How can a small helical protein grip a patch of loops where aromatic rings lie among charges of both signs? It must cover the rings and find partners for the charges, all from a fairly rigid frame. The patch here belongs to a BspA-like surface antigen of Trichomonas vaginalis, and the binder has 63 residues. All structures and changes in binding below come from computation, not from measurement.

Target: MSSLSSLNYTDIIESCYSEDGKNLTKVNDTSPHLRISAKCELIQDKCFYQLNSLISFSFEDNPNLTIIGKESFYFCTKLSIINLSICNKLTKISNSAFYNCEEVTEILLPKGLIEINVAAFRYNIKLDHITIPASVEKIESQAFDTCFELTYVIFEEGSNLTSLERTAFYYTNIFFVSNSRKSRICSWLGIFK

Starting binder: NPIKERVKKKIKEERNIARELWQFADDELAKSGEYADLLRKAIDENVARMRRLHELEKEVDAQ

Predicted structure:
Amino acid sequence: MSSLSSLNYTDIIESCYSEDGKNLTKVNDTSPHLRISAKCELIQDKCFYQLNSLISFSFEDNPNLTIIGKESFYFCTKLSIINLSICNKLTKISNSAFYNCEEVTEILLPKGLIEINVAAFRYNIKLDHITIPASVEKIESQAFDTCFELTYVIFEEGSNLTSLERTAFYYTNIFFVSNSRKSRICSWLGIFK
Amino acid sequence: NPIKERVKKKIKEERNIARELWQFADDELAKSGEYADLLRKAIDENVARMRRLHELEKEVDAQ
């Protein structure tokens, strides 16, 4: 049993959502473990901006989330895990969404994710591995820049990746890139140096 | 260990300063090409500082 499965999550109160429940606008609740409504389709820009009390978040079953907004978890310095695995409708993680989440050691990305935007996971200095879902088409500038421990990157078989910006993995410790048949990715990351 | 915690706090503060300086230089580089070589040197130096501070934090944690 993982320690996260035993946690007592606090439901984010209804007033933090738009009237139709679709937009989570701003959270100031200092509870360390917060649960996001399945109705939520958008985590708005800066929703959890600098919420330094947040250790983990979860979703009600069958979440409708489609977009995580710009800087939404910017500088959540106690956040330990980013688990989006059940967010089957999530297509976009926007600019700097998880910028400087310096305690994060694990990121679970959902099937169906299309875009990882500029600096989305920049300065996640403790992240040491990640799997990029086959659905991801675009990884933008600085997406994993300065993830100092990031060593092991898996591109799922059948990857749809068509755009990998040059700086996406700058200042990482990449040693292993699995399932990449594109020498361009390996050459760009400097693995053959 | 209250000394260990104070040292870690100072390390994190210094790392944040390096990140802010790096971010400043990176933002200026994106605005124009003026002083590009100097701005790149500032970026590289502050990334190196962040990496050294990260490694020092790991050493403190190992005590």

Residues numbered up to 63 below are the binder's, and higher numbers are the target's. Binder helix 1 supplies R15, R19, W22, Q23 and D26, and helix 2 supplies V47, M50, R51, H54 and K58. Each variant is made from and compared with the template, the best design so far.

Problem. Describe how the R15A, D26P, K58E variant is predicted to bind compared with the template.

Solution. It is predicted to bind more weakly, and its position is uncertain. The original residues form salt bridges with target E102, R122 and E149, respectively. Alanine removes a charge, proline tends to disrupt a helix, and glutamate would repel E149. Any of these could be responsible.

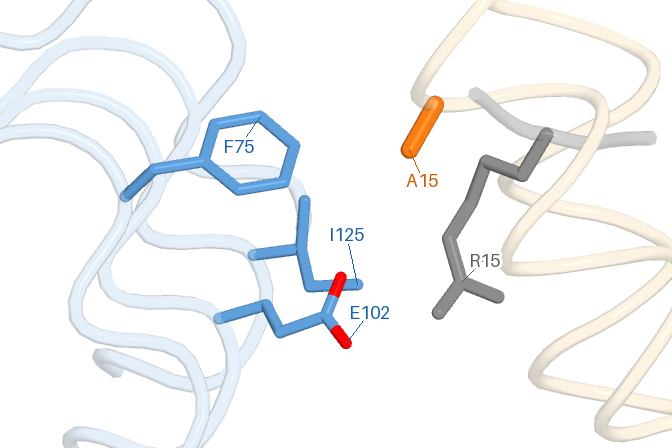
R15A on the template's pose near target F75, E102 and I125, with the old side chain gray, the new orange and target residues blue. These views use one predicted model apiece and draw its polar contacts as dashes; the description keeps to bonds found in a majority of the models.

Problem. Is the D26E, V47L, K58R variant predicted to bind more weakly or more strongly?

Solution. More weakly, by prediction, with no reliable placement. Charges are preserved, but every side chain grows. The bridges to R122 and E149, or the fit of V47 against target F148 and Y171, may suffer from the extra length.

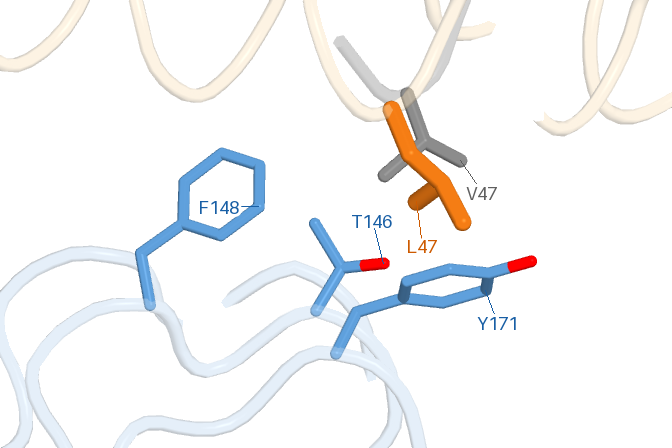
V47L on the template's pose near target T146, F148 and Y171.

Problem. How does Q23E alter recognition of the target?

Solution. Predicted recognition improves. Q23 hydrogen-bonds to target Y99 and R122. Glutamate keeps the Y99 bond, forms a salt bridge with R122, and both packs against and hydrogen-bonds to Y123. Although D26 loses its own bridge to R122, a carboxylate seems well suited to this spot between arginine and tyrosine hydroxyls. This variant becomes the template.

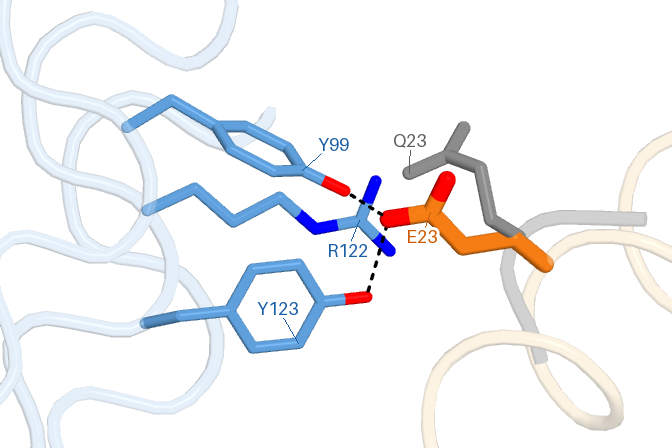
Q23E with target Y99, R122 and Y123.

Problem. Would H54N compromise the binder's hold?

Solution. Yes, severely, in the prediction. H54 lies against target I125, F148 and E149 and hydrogen-bonds to E149. Asparagine can form hydrogen bonds but probably lacks the ring's reach and surface. The model finds no convincing arrangement.

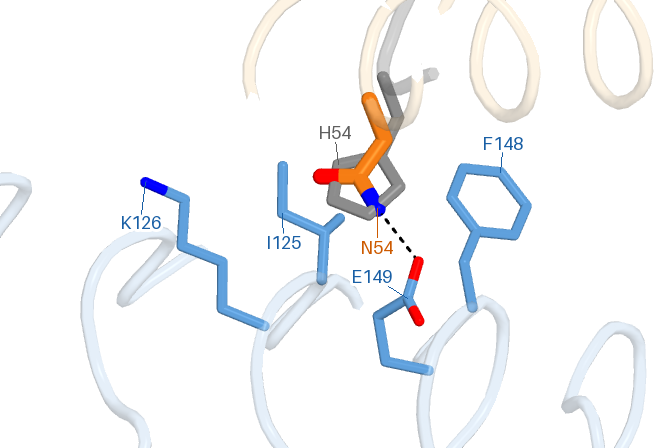
H54N with target I125, K126, F148 and E149.

Problem. Are I3L, W22R and D26E together expected to make a weaker binder?

Solution. Yes, a much weaker one is predicted, with no dependable pose. I3 has no lasting target contact and D26 now only grazes Q142, whereas W22 rests on Y123, D145, T146 and Y171. Losing that broad ring may be costly, but the replacements cannot be judged separately.

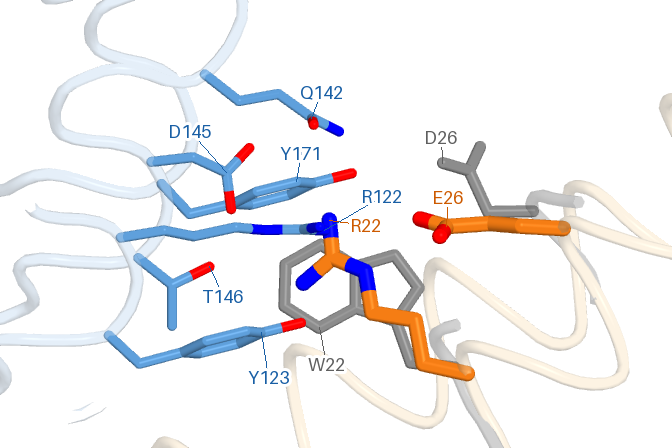
W22R and D26E on the template's pose near target R122, Y123, Q142, D145, T146 and Y171.

Problem. Describe the computed binding of the R51Y variant relative to the template.

Solution. Modelled binding is far weaker, and the binder cannot be placed with confidence. R51 lies against target F148. Tyrosine could plausibly do likewise, so the contacts leave this loss unexplained.

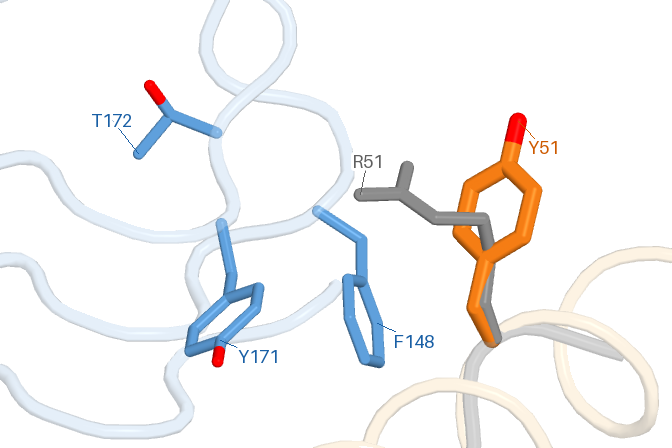
R51Y with target F148, Y171 and T172.

Problem. Would the R19E, W22R, E57Q variant be expected to bind more weakly or more strongly?

Solution. More weakly, the model suggests. R19 packs against target F75 and Y123 and hydrogen-bonds to Y99. E19 gives up that packing, bonding to both tyrosines and bridging to R122. R22 pairs with D145 but presses against the like-charged R122. Q57 loses the bridge that E57 makes to K126.

The binder also shifts. R15 moves from I125 to Y123 and D44 bonds to Y171, while the K12–E103 and E23–Y99 links break. The new contacts apparently do not repay the losses.

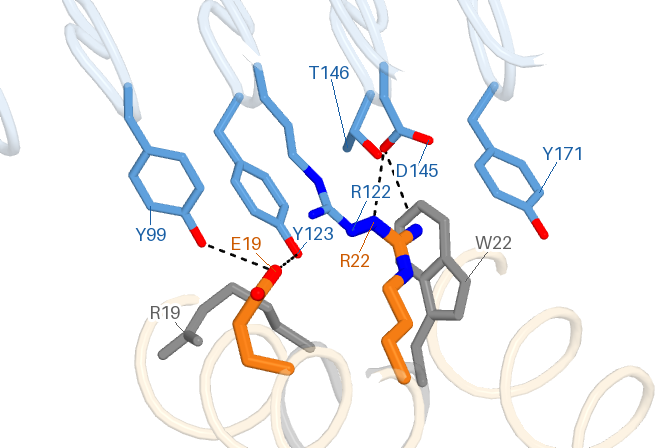
W22R and R19E, with the old binder laid onto the new pose, near target Y99, R122, Y123, D145, T146 and Y171.

Problem. How does H54L alter recognition?

Solution. Computed recognition worsens sharply, leaving the pose in doubt. Leucine might suit target I125 and F148, but its side chain cannot hydrogen-bond to E149. Together with H54N, this suggests the site needs both histidine's shape and its polarity.

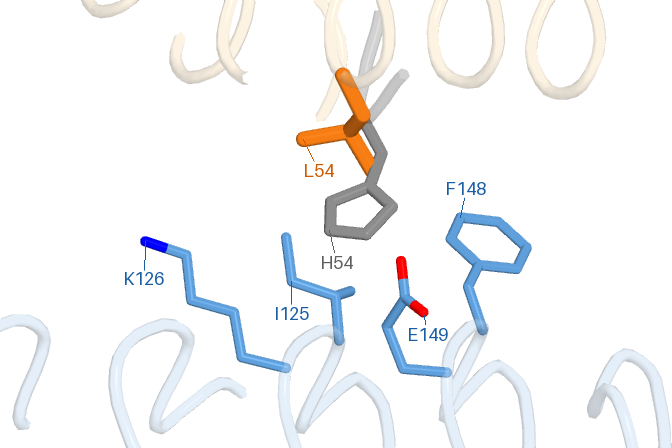
H54L on the template's pose near target I125, K126, F148 and E149.

Problem. Would E57D loosen the binder's hold?

Solution. Yes, it is expected to loosen greatly, and no clear pose emerges. E57 bridges to target K126 while lying near the like-charged E103. Aspartate is a carbon shorter and less favorable in helices, so it may miss the lysine or unsettle helix 2.

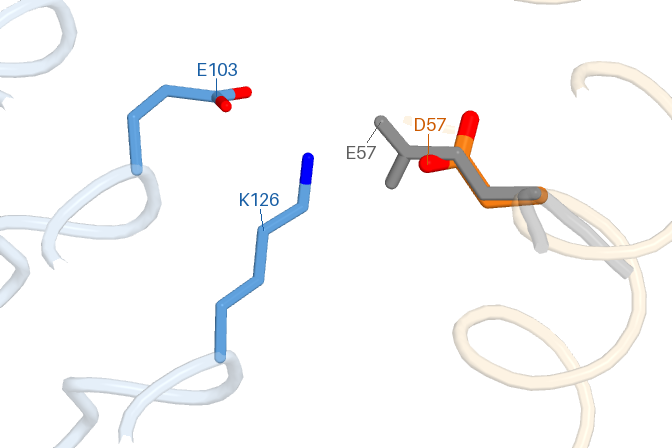
E57D with target E103 and K126.

Problem. Is W22Y predicted to make this a weaker binder?

Solution. Yes, far weaker by prediction, with uncertain placement. Tyrosine is still aromatic, but its smaller ring may not span the surface from target Y123 to Y171 as tryptophan does.

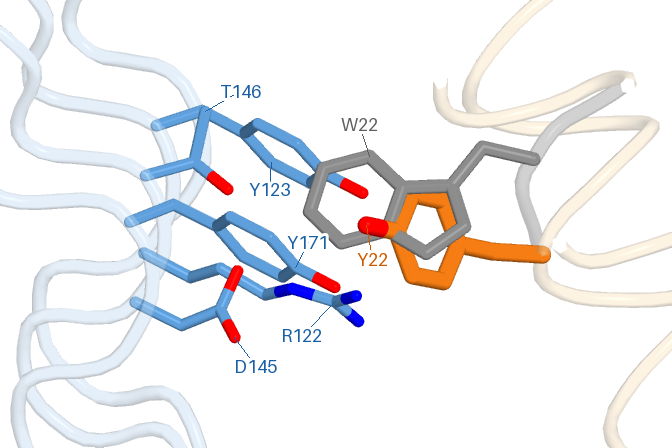
W22Y on the template's pose near target R122, Y123, D145, T146 and Y171.

Problem. Describe the modelled binding of the W22M variant beside that of the template.

Solution. It is predicted to bind much more weakly and finds no trustworthy position. Methionine plausibly offers neither tryptophan's flat surface nor a polar partner for target D145 and T146.

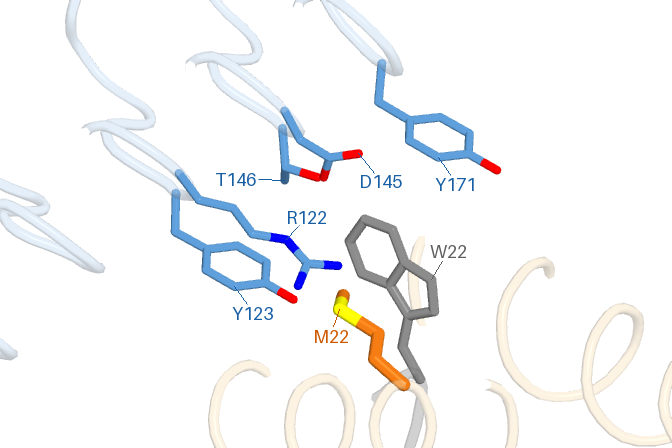
W22M on the template's pose near target R122, Y123, D145, T146 and Y171.

Problem. Would R51D weaken or strengthen predicted binding?

Solution. It is expected to weaken it greatly, and the pose is unresolved. Short aspartate offers little surface to target F148 and adds negative charge in the vicinity of E149. Tyrosine also loses here on this template, so length alone is unlikely to be the explanation.

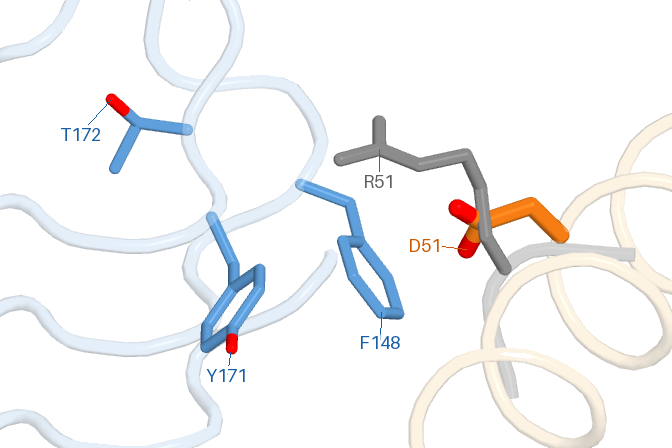
R51D on the template's pose near target F148, Y171 and T172.

Problem. How does R19I change recognition?

Solution. Predicted recognition is far worse, with no credible placement. Branched, nonpolar isoleucine cannot reproduce arginine's hydrogen bond to target Y99 and may fall short of F75 and Y123.

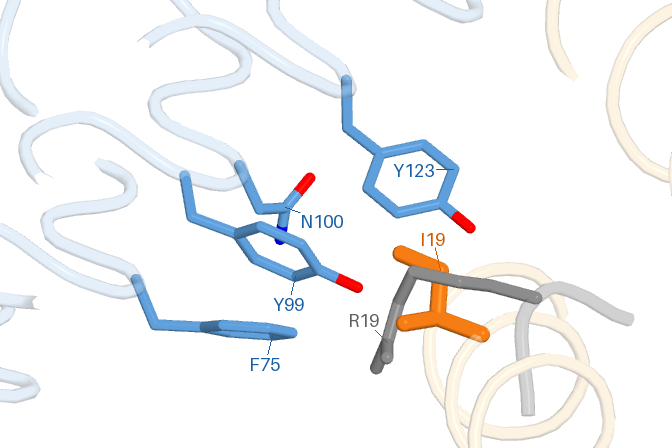
R19I with target F75, Y99, N100 and Y123.

Problem. Would V47Q compromise the hold?

Solution. Yes, it is predicted to. Glutamine keeps valine's contact with target Y171 and adds a hydrogen bond to T146. However, W22 leaves Y123 and Y171 for R122, and E23 stops packing against Y123. The new bond seems to come at the expense of neighboring aromatic contacts.

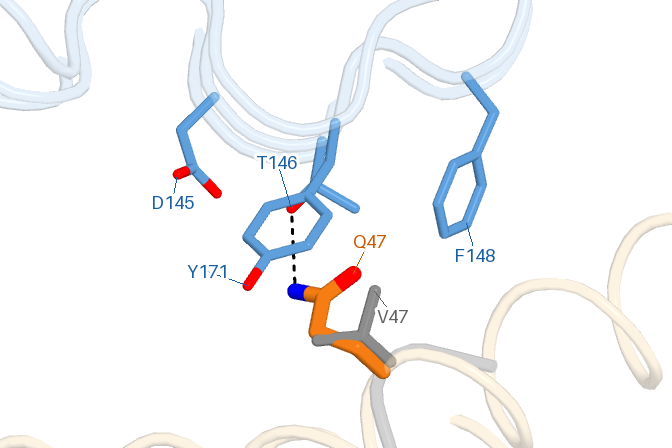
V47Q with target D145, T146, F148 and Y171.

Problem. Are N16Q, R19L and D61L expected to make a weaker binder?

Solution. Yes, much weaker in the model, and without a settled pose. N16 only brushes target F75 and N100, as D61 does K126. Losing R19's hydrogen bond and reach is the likeliest cause, given R19I, though it is not isolated here.

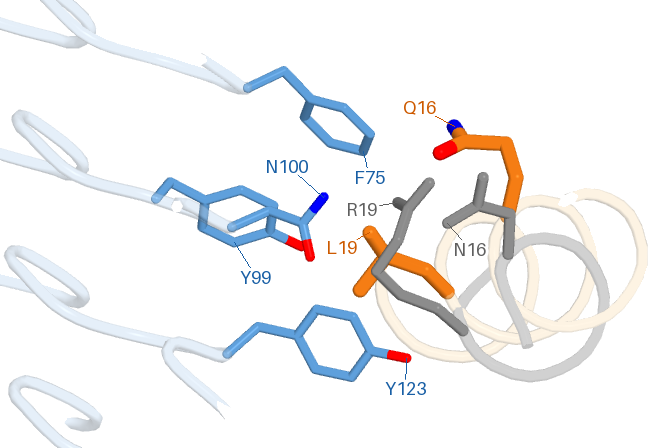
R19L and N16Q with target F75, Y99, N100 and Y123.

Problem. Describe how the R15V, R19S, D61Q variant is expected to bind compared with the template.

Solution. Far weaker binding is predicted, and the arrangement is doubtful. Valine cannot keep R15's bridge to target E102, and serine is probably too short to cover F75 and Y123. D61 has little contact to lose, so the arginines are the main suspects.

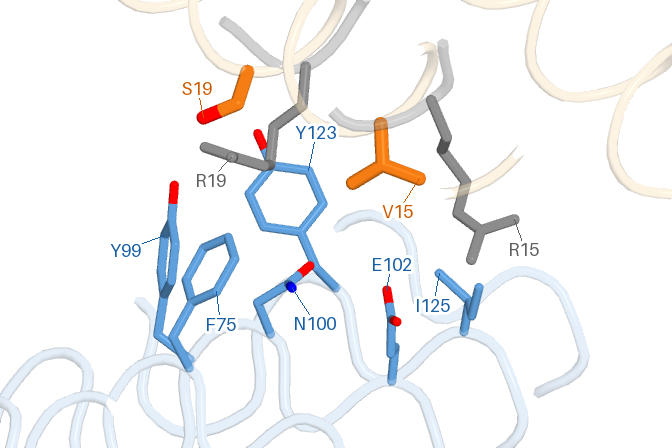
R19S and R15V on the template's pose near target F75, Y99, N100, E102, Y123 and I125.

Problem. Is the W22R, D26E, R51Y variant predicted to bind more weakly or more strongly?

Solution. Much more strongly, by prediction, so it becomes the template. R22 gives up tryptophan's packing on target Y123 but keeps Y171, bridges to D145 and hydrogen-bonds to T146. It sits near R122, but E26 now reaches that arginine, perhaps offsetting the repulsion. Y51 takes over the contact with F148, and D44 gains a hydrogen bond to Y171.

R51Y loses alone, and W22R with D26E loses alongside I3L. The replacements therefore seem to depend on one another, though the contacts do not reveal why.

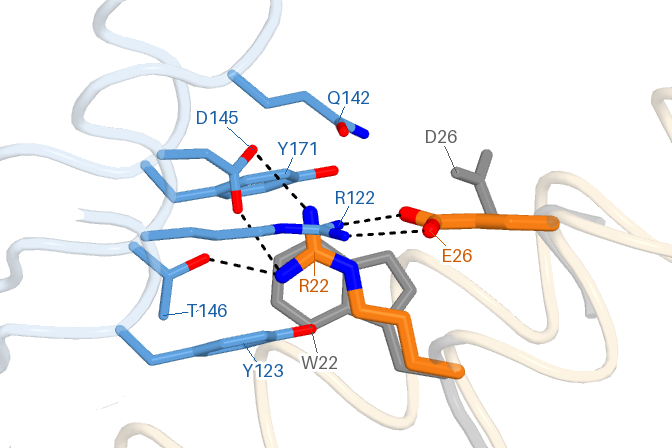
W22R and D26E with target R122, Y123, Q142, D145, T146 and Y171.

The best design carries W22R, Q23E, D26E and R51Y. Its interface is modelled with confidence, and its predicted binding far exceeds that of the start.

Final binder: NPIKERVKKKIKEERNIARELREFAEDELAKSGEYADLLRKAIDENVARMYRLHELEKEVDAQ

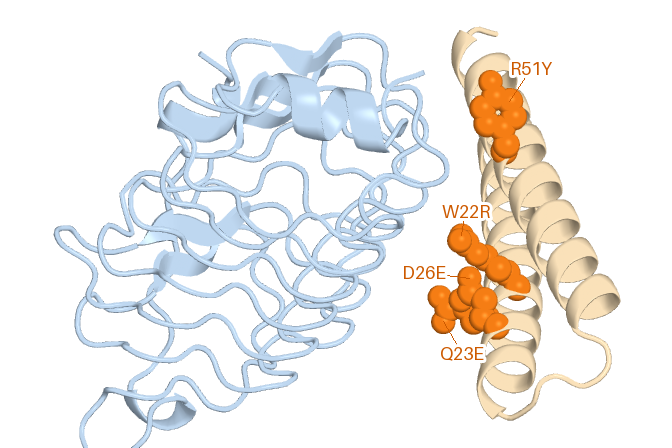
The final complex, with the target pale blue, the binder pale orange and side chains that differ from the start as orange spheres.

On helix 1, the predictions favor glutamates at 23 and 26 facing target R122, and arginine at 19 to cover F75 and Y123 while bonding to Y99. K12 and R15 supply positive partners for E103 and E102. Position 22 takes tryptophan, or arginine paired with D145 when E26 and Y51 accompany it.

On helix 2, they favor compact valine at 47 against F148 and Y171, histidine at 54 between I125, F148 and E149, and glutamate over aspartate at 57. The best design also keeps D44 bonded to Y171, M50 against Y123 and F148, and K58 paired with E149.

They disfavor shorter or nonpolar substitutes at 19 and 54, tyrosine or methionine at 22, glutamine at 47, and either aspartate or an unaccompanied tyrosine at 51.